# Mutating a minibinder against gamma-parvin

The target is isoform 3 of gamma-parvin.

Target sequence: MEPEFLYDLLQLPKGVEPPAEEELSKGGKKKYLPPTSRKDPKFEELQKVLMEWINATLLPEHIVVRSLEEDMFDGLILHHLFQRLAALKLEAEDIALTATSQKHKLTVVLEAVNRSLQLEEWQAKWSVESIFNKDLLSTLHLLVALAKRFQPDLSLPTNVQVEVITIESTKSGLKSEKLVEQLTEYR

Starting binder: GMERFFRKAGERLPSPKERRILREIRRKYHKDAKGMSKEERRELQDRTRHIVLVRFGLDKEDVQ

Predicted structure:
């Protein structure tokens, strides 16, 4: 007997890992980047430009990002980045080591970010949960929004879009779908 | 402790400001580790190592 979710997972491109059951039980959709999207030259350039910008901005703090996917989740970089971009100080401790304290820091930071972007929580393409779980697309949406608001002279690659695979739990099992996600506009 | 990360690199010493931040990290680590299981402490250790790498711009090979 083969579960339907196994059949759906076999339709995923090679190298895509299925979501944990507990992630799906929270009623969410999980987005995955296939290897072809990850290797897209414009997608790679977008990440490089953003990382160089963050590292240049945070040079006085000696903070270094080496991977947008692996290094943004705990709120350390976003906390310092937003404080410098917005020229303000947040009521968040510099260092947070536990998952609970890191999610609290993200809450403080993202509430301030959304306020400065004049966004309600439902309008944002990011959340504490998506950032903490290392959702690269949510992280990139956040960073692009910050760059546009606070560094408008930064030359981001235009019309960056990538194919994504979504997996959703339905009453009939796991459902997968291919979508195109726009990360930057034309002009 | 955490100062050993810099010494393993062999080429970089922490500044006075970095030493103060390292002492804060150590203090928080010991406070947070109280009452944790071995598995929870290992996870805390991994998260702390990652924080040190990012906060001080260190190479992964320097913080083994």

Nothing here is tested in a lab: all structures and changes in binding are model predictions.

## E24T

Computed binding stays about level with E24T. Binder Glu24, in helix 2, only grazes the target's Ile95, and threonine makes no lasting contact, so there seems little to lose. The starting design remains the template.

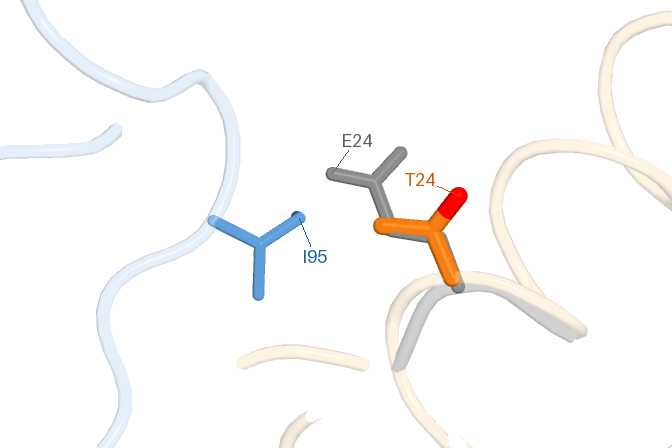
E24T near target Ile95, with the old side chain gray, the new one orange and target residues blue. In every panel, a dashed line is a polar contact in that particular model; only those that persist from model to model count as bonds in the text.

## G10Y, I51R, R55Y and L58I

This candidate is predicted to bind worse. In helix 3, Arg51 trades isoleucine's packing against target Ile95 and Leu97 for a hydrogen bond to the Asp94 backbone. Tyr55 still meets target Ile63 and Leu76 but lacks arginine's salt bridges to Glu61 and Asp94. Either loss could matter, whereas binder position 10 stays off the target and 58 keeps its backbone bond.

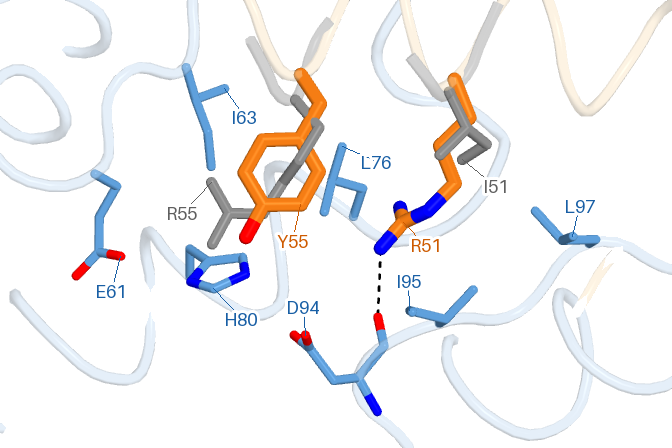
R55Y and I51R with target Glu61, Ile63, Leu76, Asp94, Ile95 and Leu97.

## R12E, L44F, L53V and V54W

Computed binding goes down sharply. Trp54, in helix 3, still touches target Asp71, Leu76 and Ile77, but valine's backbone hydrogen bond to target Val64 is gone. The large ring may hold the backbones apart, though it is not tested alone. Binder positions 12 and 53 lose only faint contacts, and Phe44 adds one with target Thr98.

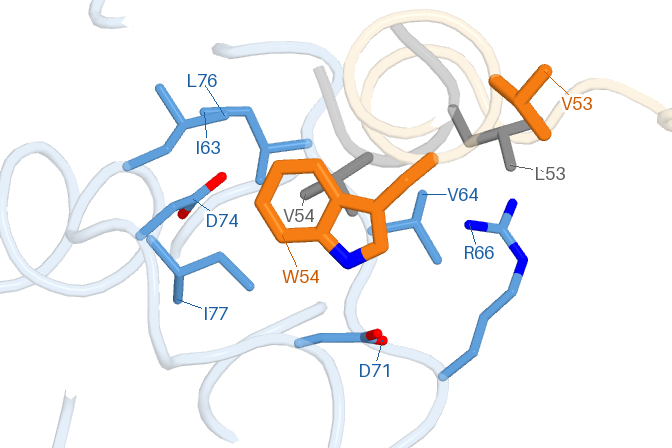
V54W and L53V with target Val64, Arg66, Asp71, Leu76 and Ile77.

## I21V

I21V leaves predicted binding essentially unchanged. In helix 2, valine settles against target Ile95, which isoleucine only brushes, while binder His50 and Ile51 each lose a contact. The template stays.

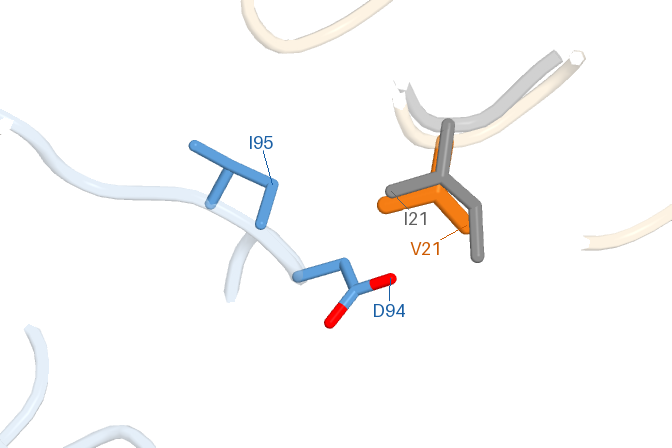
I21V beside target Asp94 and Ile95.

## K28L

K28L is predicted to boost binding substantially. Lys28, in helix 2, forms a salt bridge with target Glu93 and leans on Ile95. Leucine gives up the bridge and covers both Ile95 and Leu97. An uncharged side chain probably suits this greasy patch better, and exposed salt bridges are often worth little. Binder Asp59 also picks up a bridge to target Arg66. This candidate becomes the template.

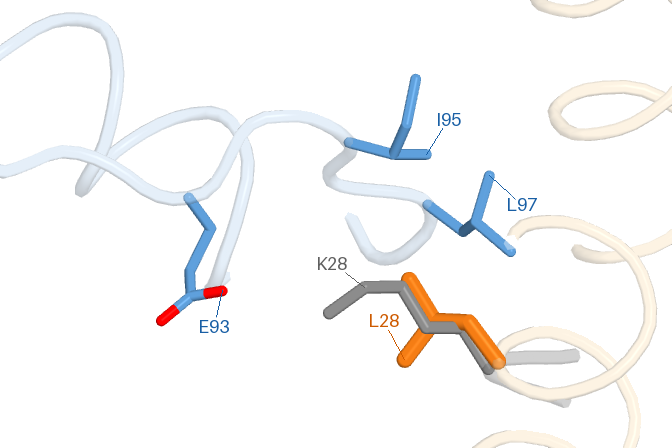
K28L with target Glu93, Ile95 and Leu97.

## L28M, D32E, F56H and D59E

The set is computed to be strongly unfavorable. In the template, binder Leu28 covers target Ile95 and Leu97, Asp32 meets Thr98, Phe56 grazes His62 and Asp59 pairs with Arg66. The candidate cannot be placed reliably on the target, so no new contacts are available to explain the drop.

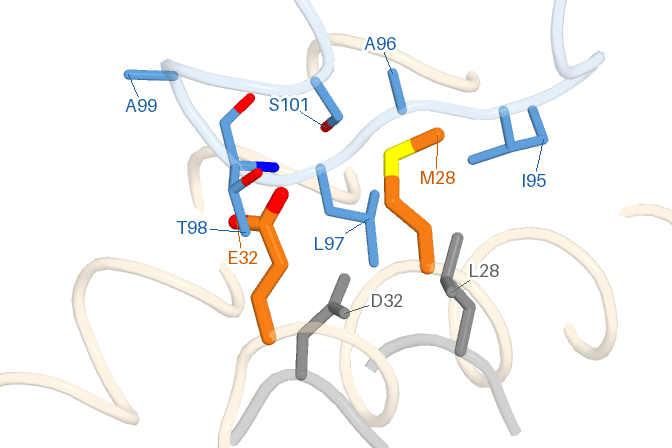
D32E and L28M laid onto the template's pose, near target Ile95, Leu97 and Thr98.

## I51H

I51H is predicted to diminish binding. Histidine keeps isoleucine's contacts with target Ile95 and Leu97 and adds Leu76, but a polar ring may be a poor match for these hydrocarbon neighbors. Nearby, binder Arg55 shifts toward target Asp94, losing its hold on Ile63 and the Glu61 backbone.

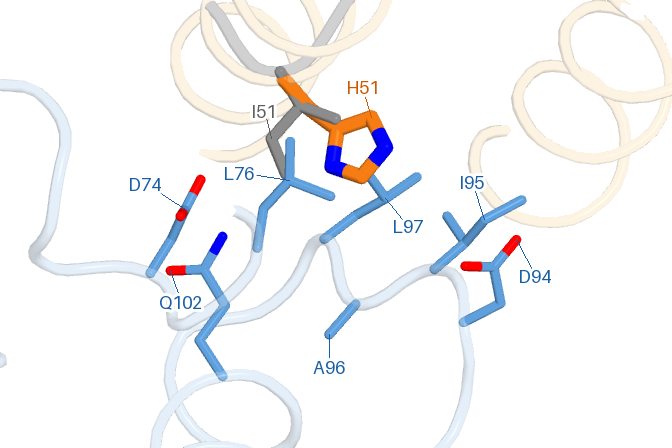
I51H among target Leu76, Ile95 and Leu97.

## G57E

With G57E, computed binding goes down. Gly57, in the loop after helix 3, hydrogen-bonds through its backbone to target His62 and Arg66. Glutamate loses both bonds and rests against target Val64 instead. The loop probably needs glycine's flexibility or small size to lie this close.

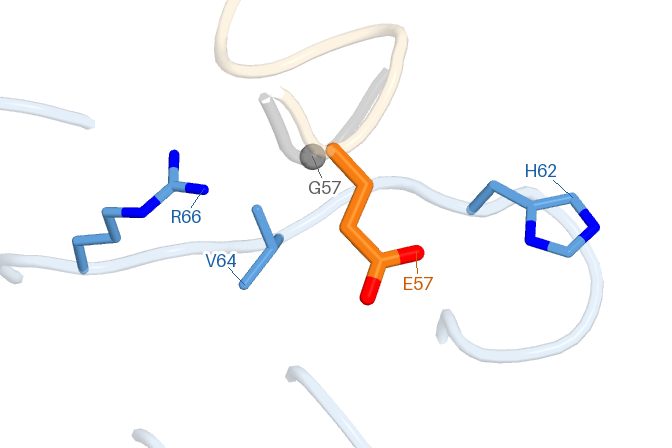
G57E with target His62, Val64 and Arg66.

## Y29F, D32Y, L44I and I51M

This candidate is predicted to bind much worse. All four positions keep their partners: target Leu97 for binder 29 and 44, Thr98 for 32, and Ile95 and Leu97 for 51. Elsewhere, binder Glu18 loses its hydrogen bond to target His62 and Asp59 its bridge to Arg66, but the contacts hardly explain so large a drop.

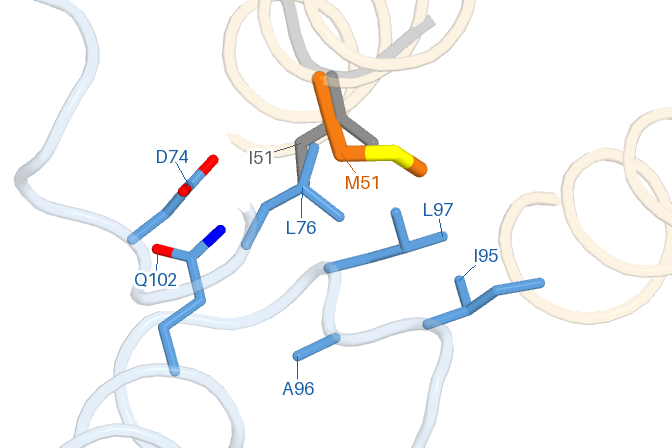
I51M near target Leu76, Ile95 and Leu97.

## R55N

R55N is computed to be unfavorable. Binder Arg55 hydrogen-bonds to the backbone of target Glu61 while lying against Ile63 and Leu76. Asparagine only skims these residues. The site seems to need arginine's combination of a long stem and a charged, hydrogen-bonding tip.

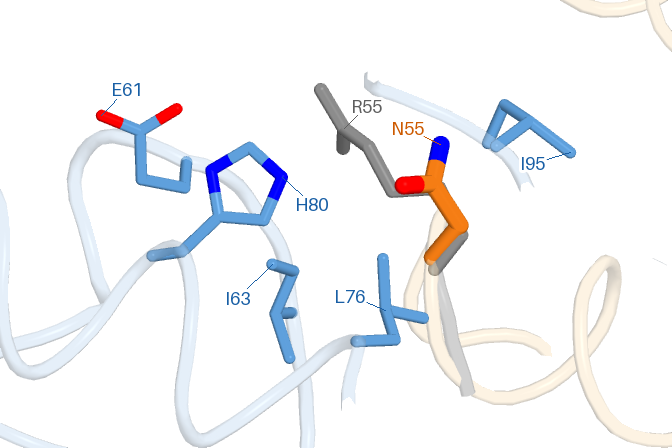
R55N with target Glu61, Ile63 and Leu76.

## I25F, T48W, V54S and L58G

Predicted binding falls steeply. The mutations replace binder residues spread across the interface: Ile25 on target Ile95, Thr48 on Leu97, Val54 on Leu76 and Ile77, and Leu58, backbone-bonded to Arg66. No trustworthy binding arrangement emerges, so the individual effects cannot be separated.

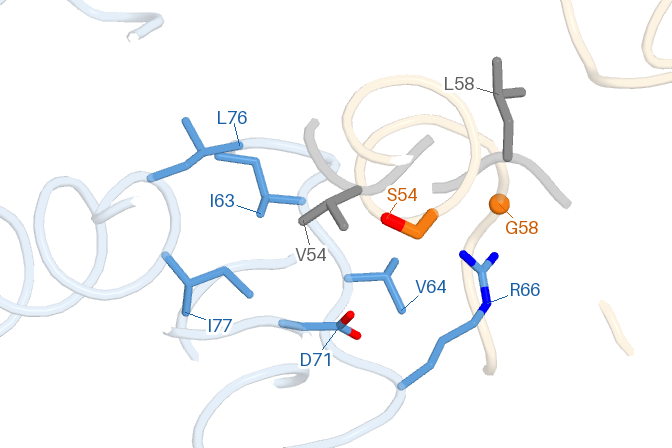
V54S and L58G near target Val64, Arg66, Leu76 and Ile77.

## E18L, L44F, H50A and V54I

Together these make no clear difference to computed binding. Ile54, branched like valine, preserves the backbone bond to target Val64 and the packing on Leu76 and Ile77. Phe44 stays on target Leu97. Leu18 loses a hydrogen bond to target His62, and Ala50 lets go of Asp71. Those polar contacts may be dispensable, unless gains such as binder Arg55's bridge to target Asp94 offset them. K28L remains the template.

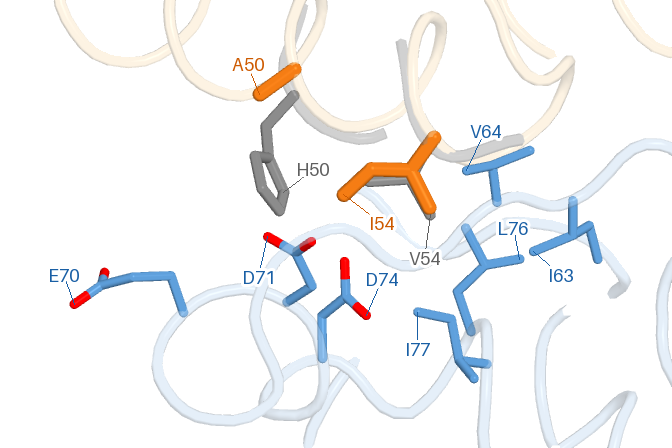
V54I and H50A with target Val64, Asp71, Leu76 and Ile77.

## T48R

The T48R candidate is predicted to bind worse. Thr48, in helix 3, sits against target Leu97, which arginine scarcely reaches. A long, charged side chain seems ill suited here, and new contacts elsewhere, including binder Lys17's bridge to target Glu61, do not compensate.

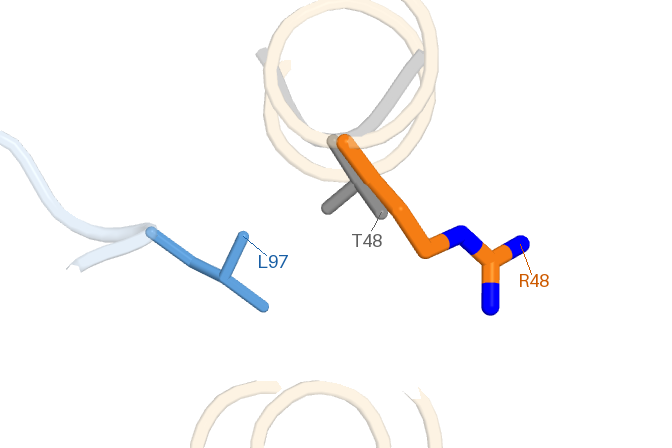
T48R beside target Leu97.

## F56Y

F56Y is predicted to diminish binding. At the end of helix 3, both phenylalanine and tyrosine just brush target His62, and nothing else shifts. The contacts do not reveal why the added hydroxyl is costly.

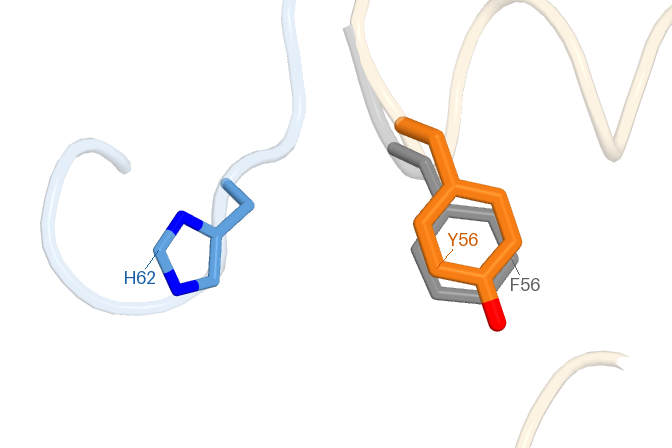
F56Y beside target His62.

## E18Q, E24K, L28Q and I51V

Computed binding goes up. Gln18 stays against target His62 without glutamate's hydrogen bond, and Lys24 comes within slight reach of Asp94 and Ile95. Gln28 covers target Ile95 and Leu97 as leucine does, while the smaller Val51 keeps only Leu97. Binder Ile25 now also reaches Leu97, and Arg47 reaches Thr98.

The added net positive charge might suit this acidic surface, but no single mutation can be credited. All four carry into the new template.

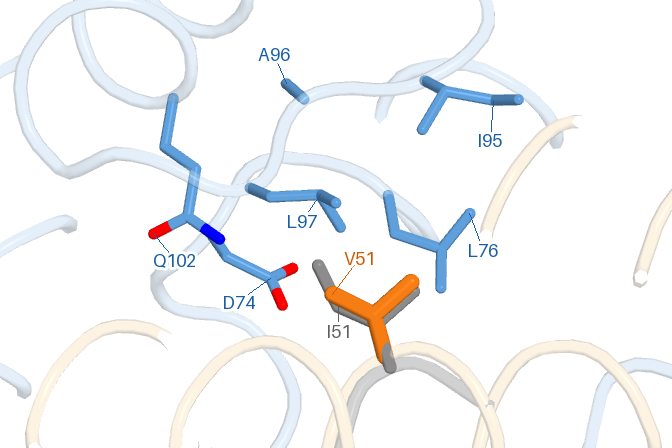
I51V near target Leu76, Ile95 and Leu97.

## Q18E, D32E, V51L and R55G

This combination is computed to be very unfavorable. Gly55 gains a backbone bond to target Val64 but loses arginine's bonds to Glu61 and packing on Ile63 and Leu76, a plausible cause given R55N. Leu51 switches from target Leu97 to Ile95, and Glu18 stays on His62. Glu32 adds hydrogen bonds to target Leu97 and Thr98, yet these do not rescue the candidate.

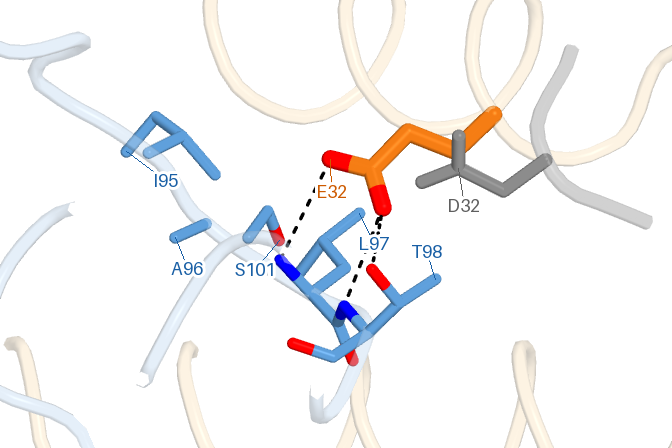
D32E with target Leu97 and Thr98.

## I25F, L53W, V54A and L58H

Binding is predicted to weaken. Ala54 keeps the backbone bond to target Val64 but no longer reaches Asp71, Leu76 or Ile77, while binder Arg55 loses its bridge to target Glu61. Phe25, Trp53 and His58 retain their predecessors' contacts, so the lost packing at 54 is a likely contributor.

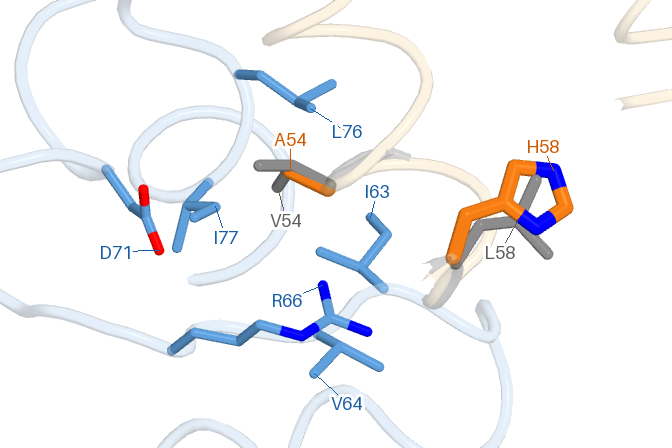
V54A and L58H with target Val64, Arg66, Asp71, Leu76 and Ile77.

## Q28I

Q28I has no appreciable effect on computed binding. Isoleucine covers target Ile95 and Leu97 just as glutamine does, suggesting that an uncharged side chain of this size need not be strongly hydrophobic. The template keeps Gln28.

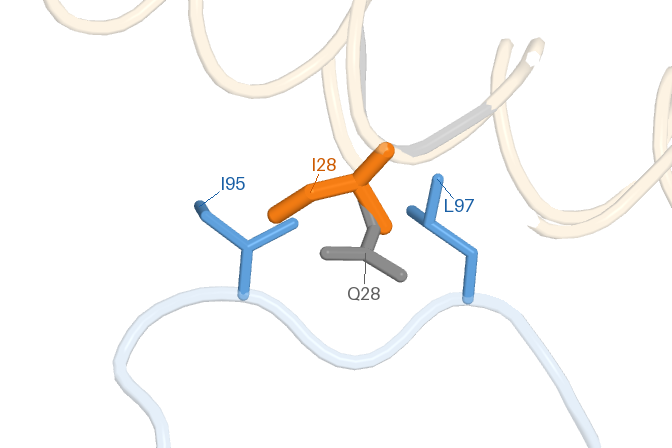
Q28I against target Ile95 and Leu97.

## What the target wants

The best design carries E18Q, E24K, K28Q (by way of leucine) and I51V. It is predicted to bind far better than the start, with a confidently modelled interface.

Final binder: GMERFFRKAGERLPSPKQRRILRKIRRQYHKDAKGMSKEERRELQDRTRHVVLVRFGLDKEDVQ

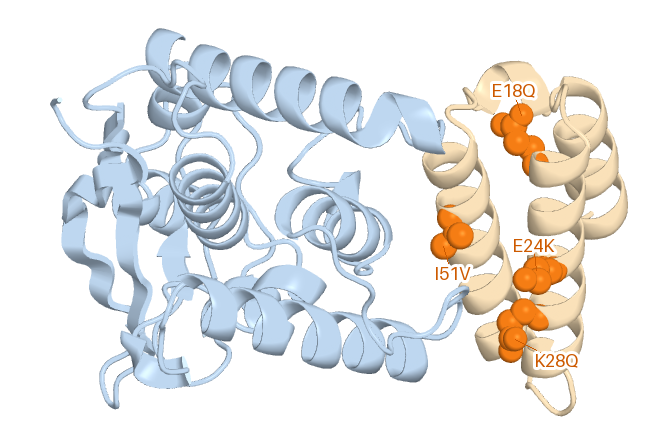
The final complex, with the target pale blue, the binder pale orange and side chains that differ from the start as orange spheres.

The predictions favor covering target Ile95 and Leu97 with uncharged, moderately sized side chains: binder Ile25, Leu44, Thr48, valine or isoleucine at 51, and leucine, glutamine or isoleucine at 28. Replacing Lys28 gives the clearest single gain, even at the cost of a salt bridge.

Around target Glu61 to Arg66 and Leu76, they favor valine or isoleucine at binder 54, filling the space while keeping the backbone bond to Val64. They also favor Arg55 for its reach to Glu61, and Gly57 for close backbone pairing.

The predictions argue against arginine at binder 48, histidine at 51, shortening Arg55, tyrosine at 56 and glutamate at 57. Much larger or smaller residues at 54 also look risky, though that evidence comes only from combined mutations.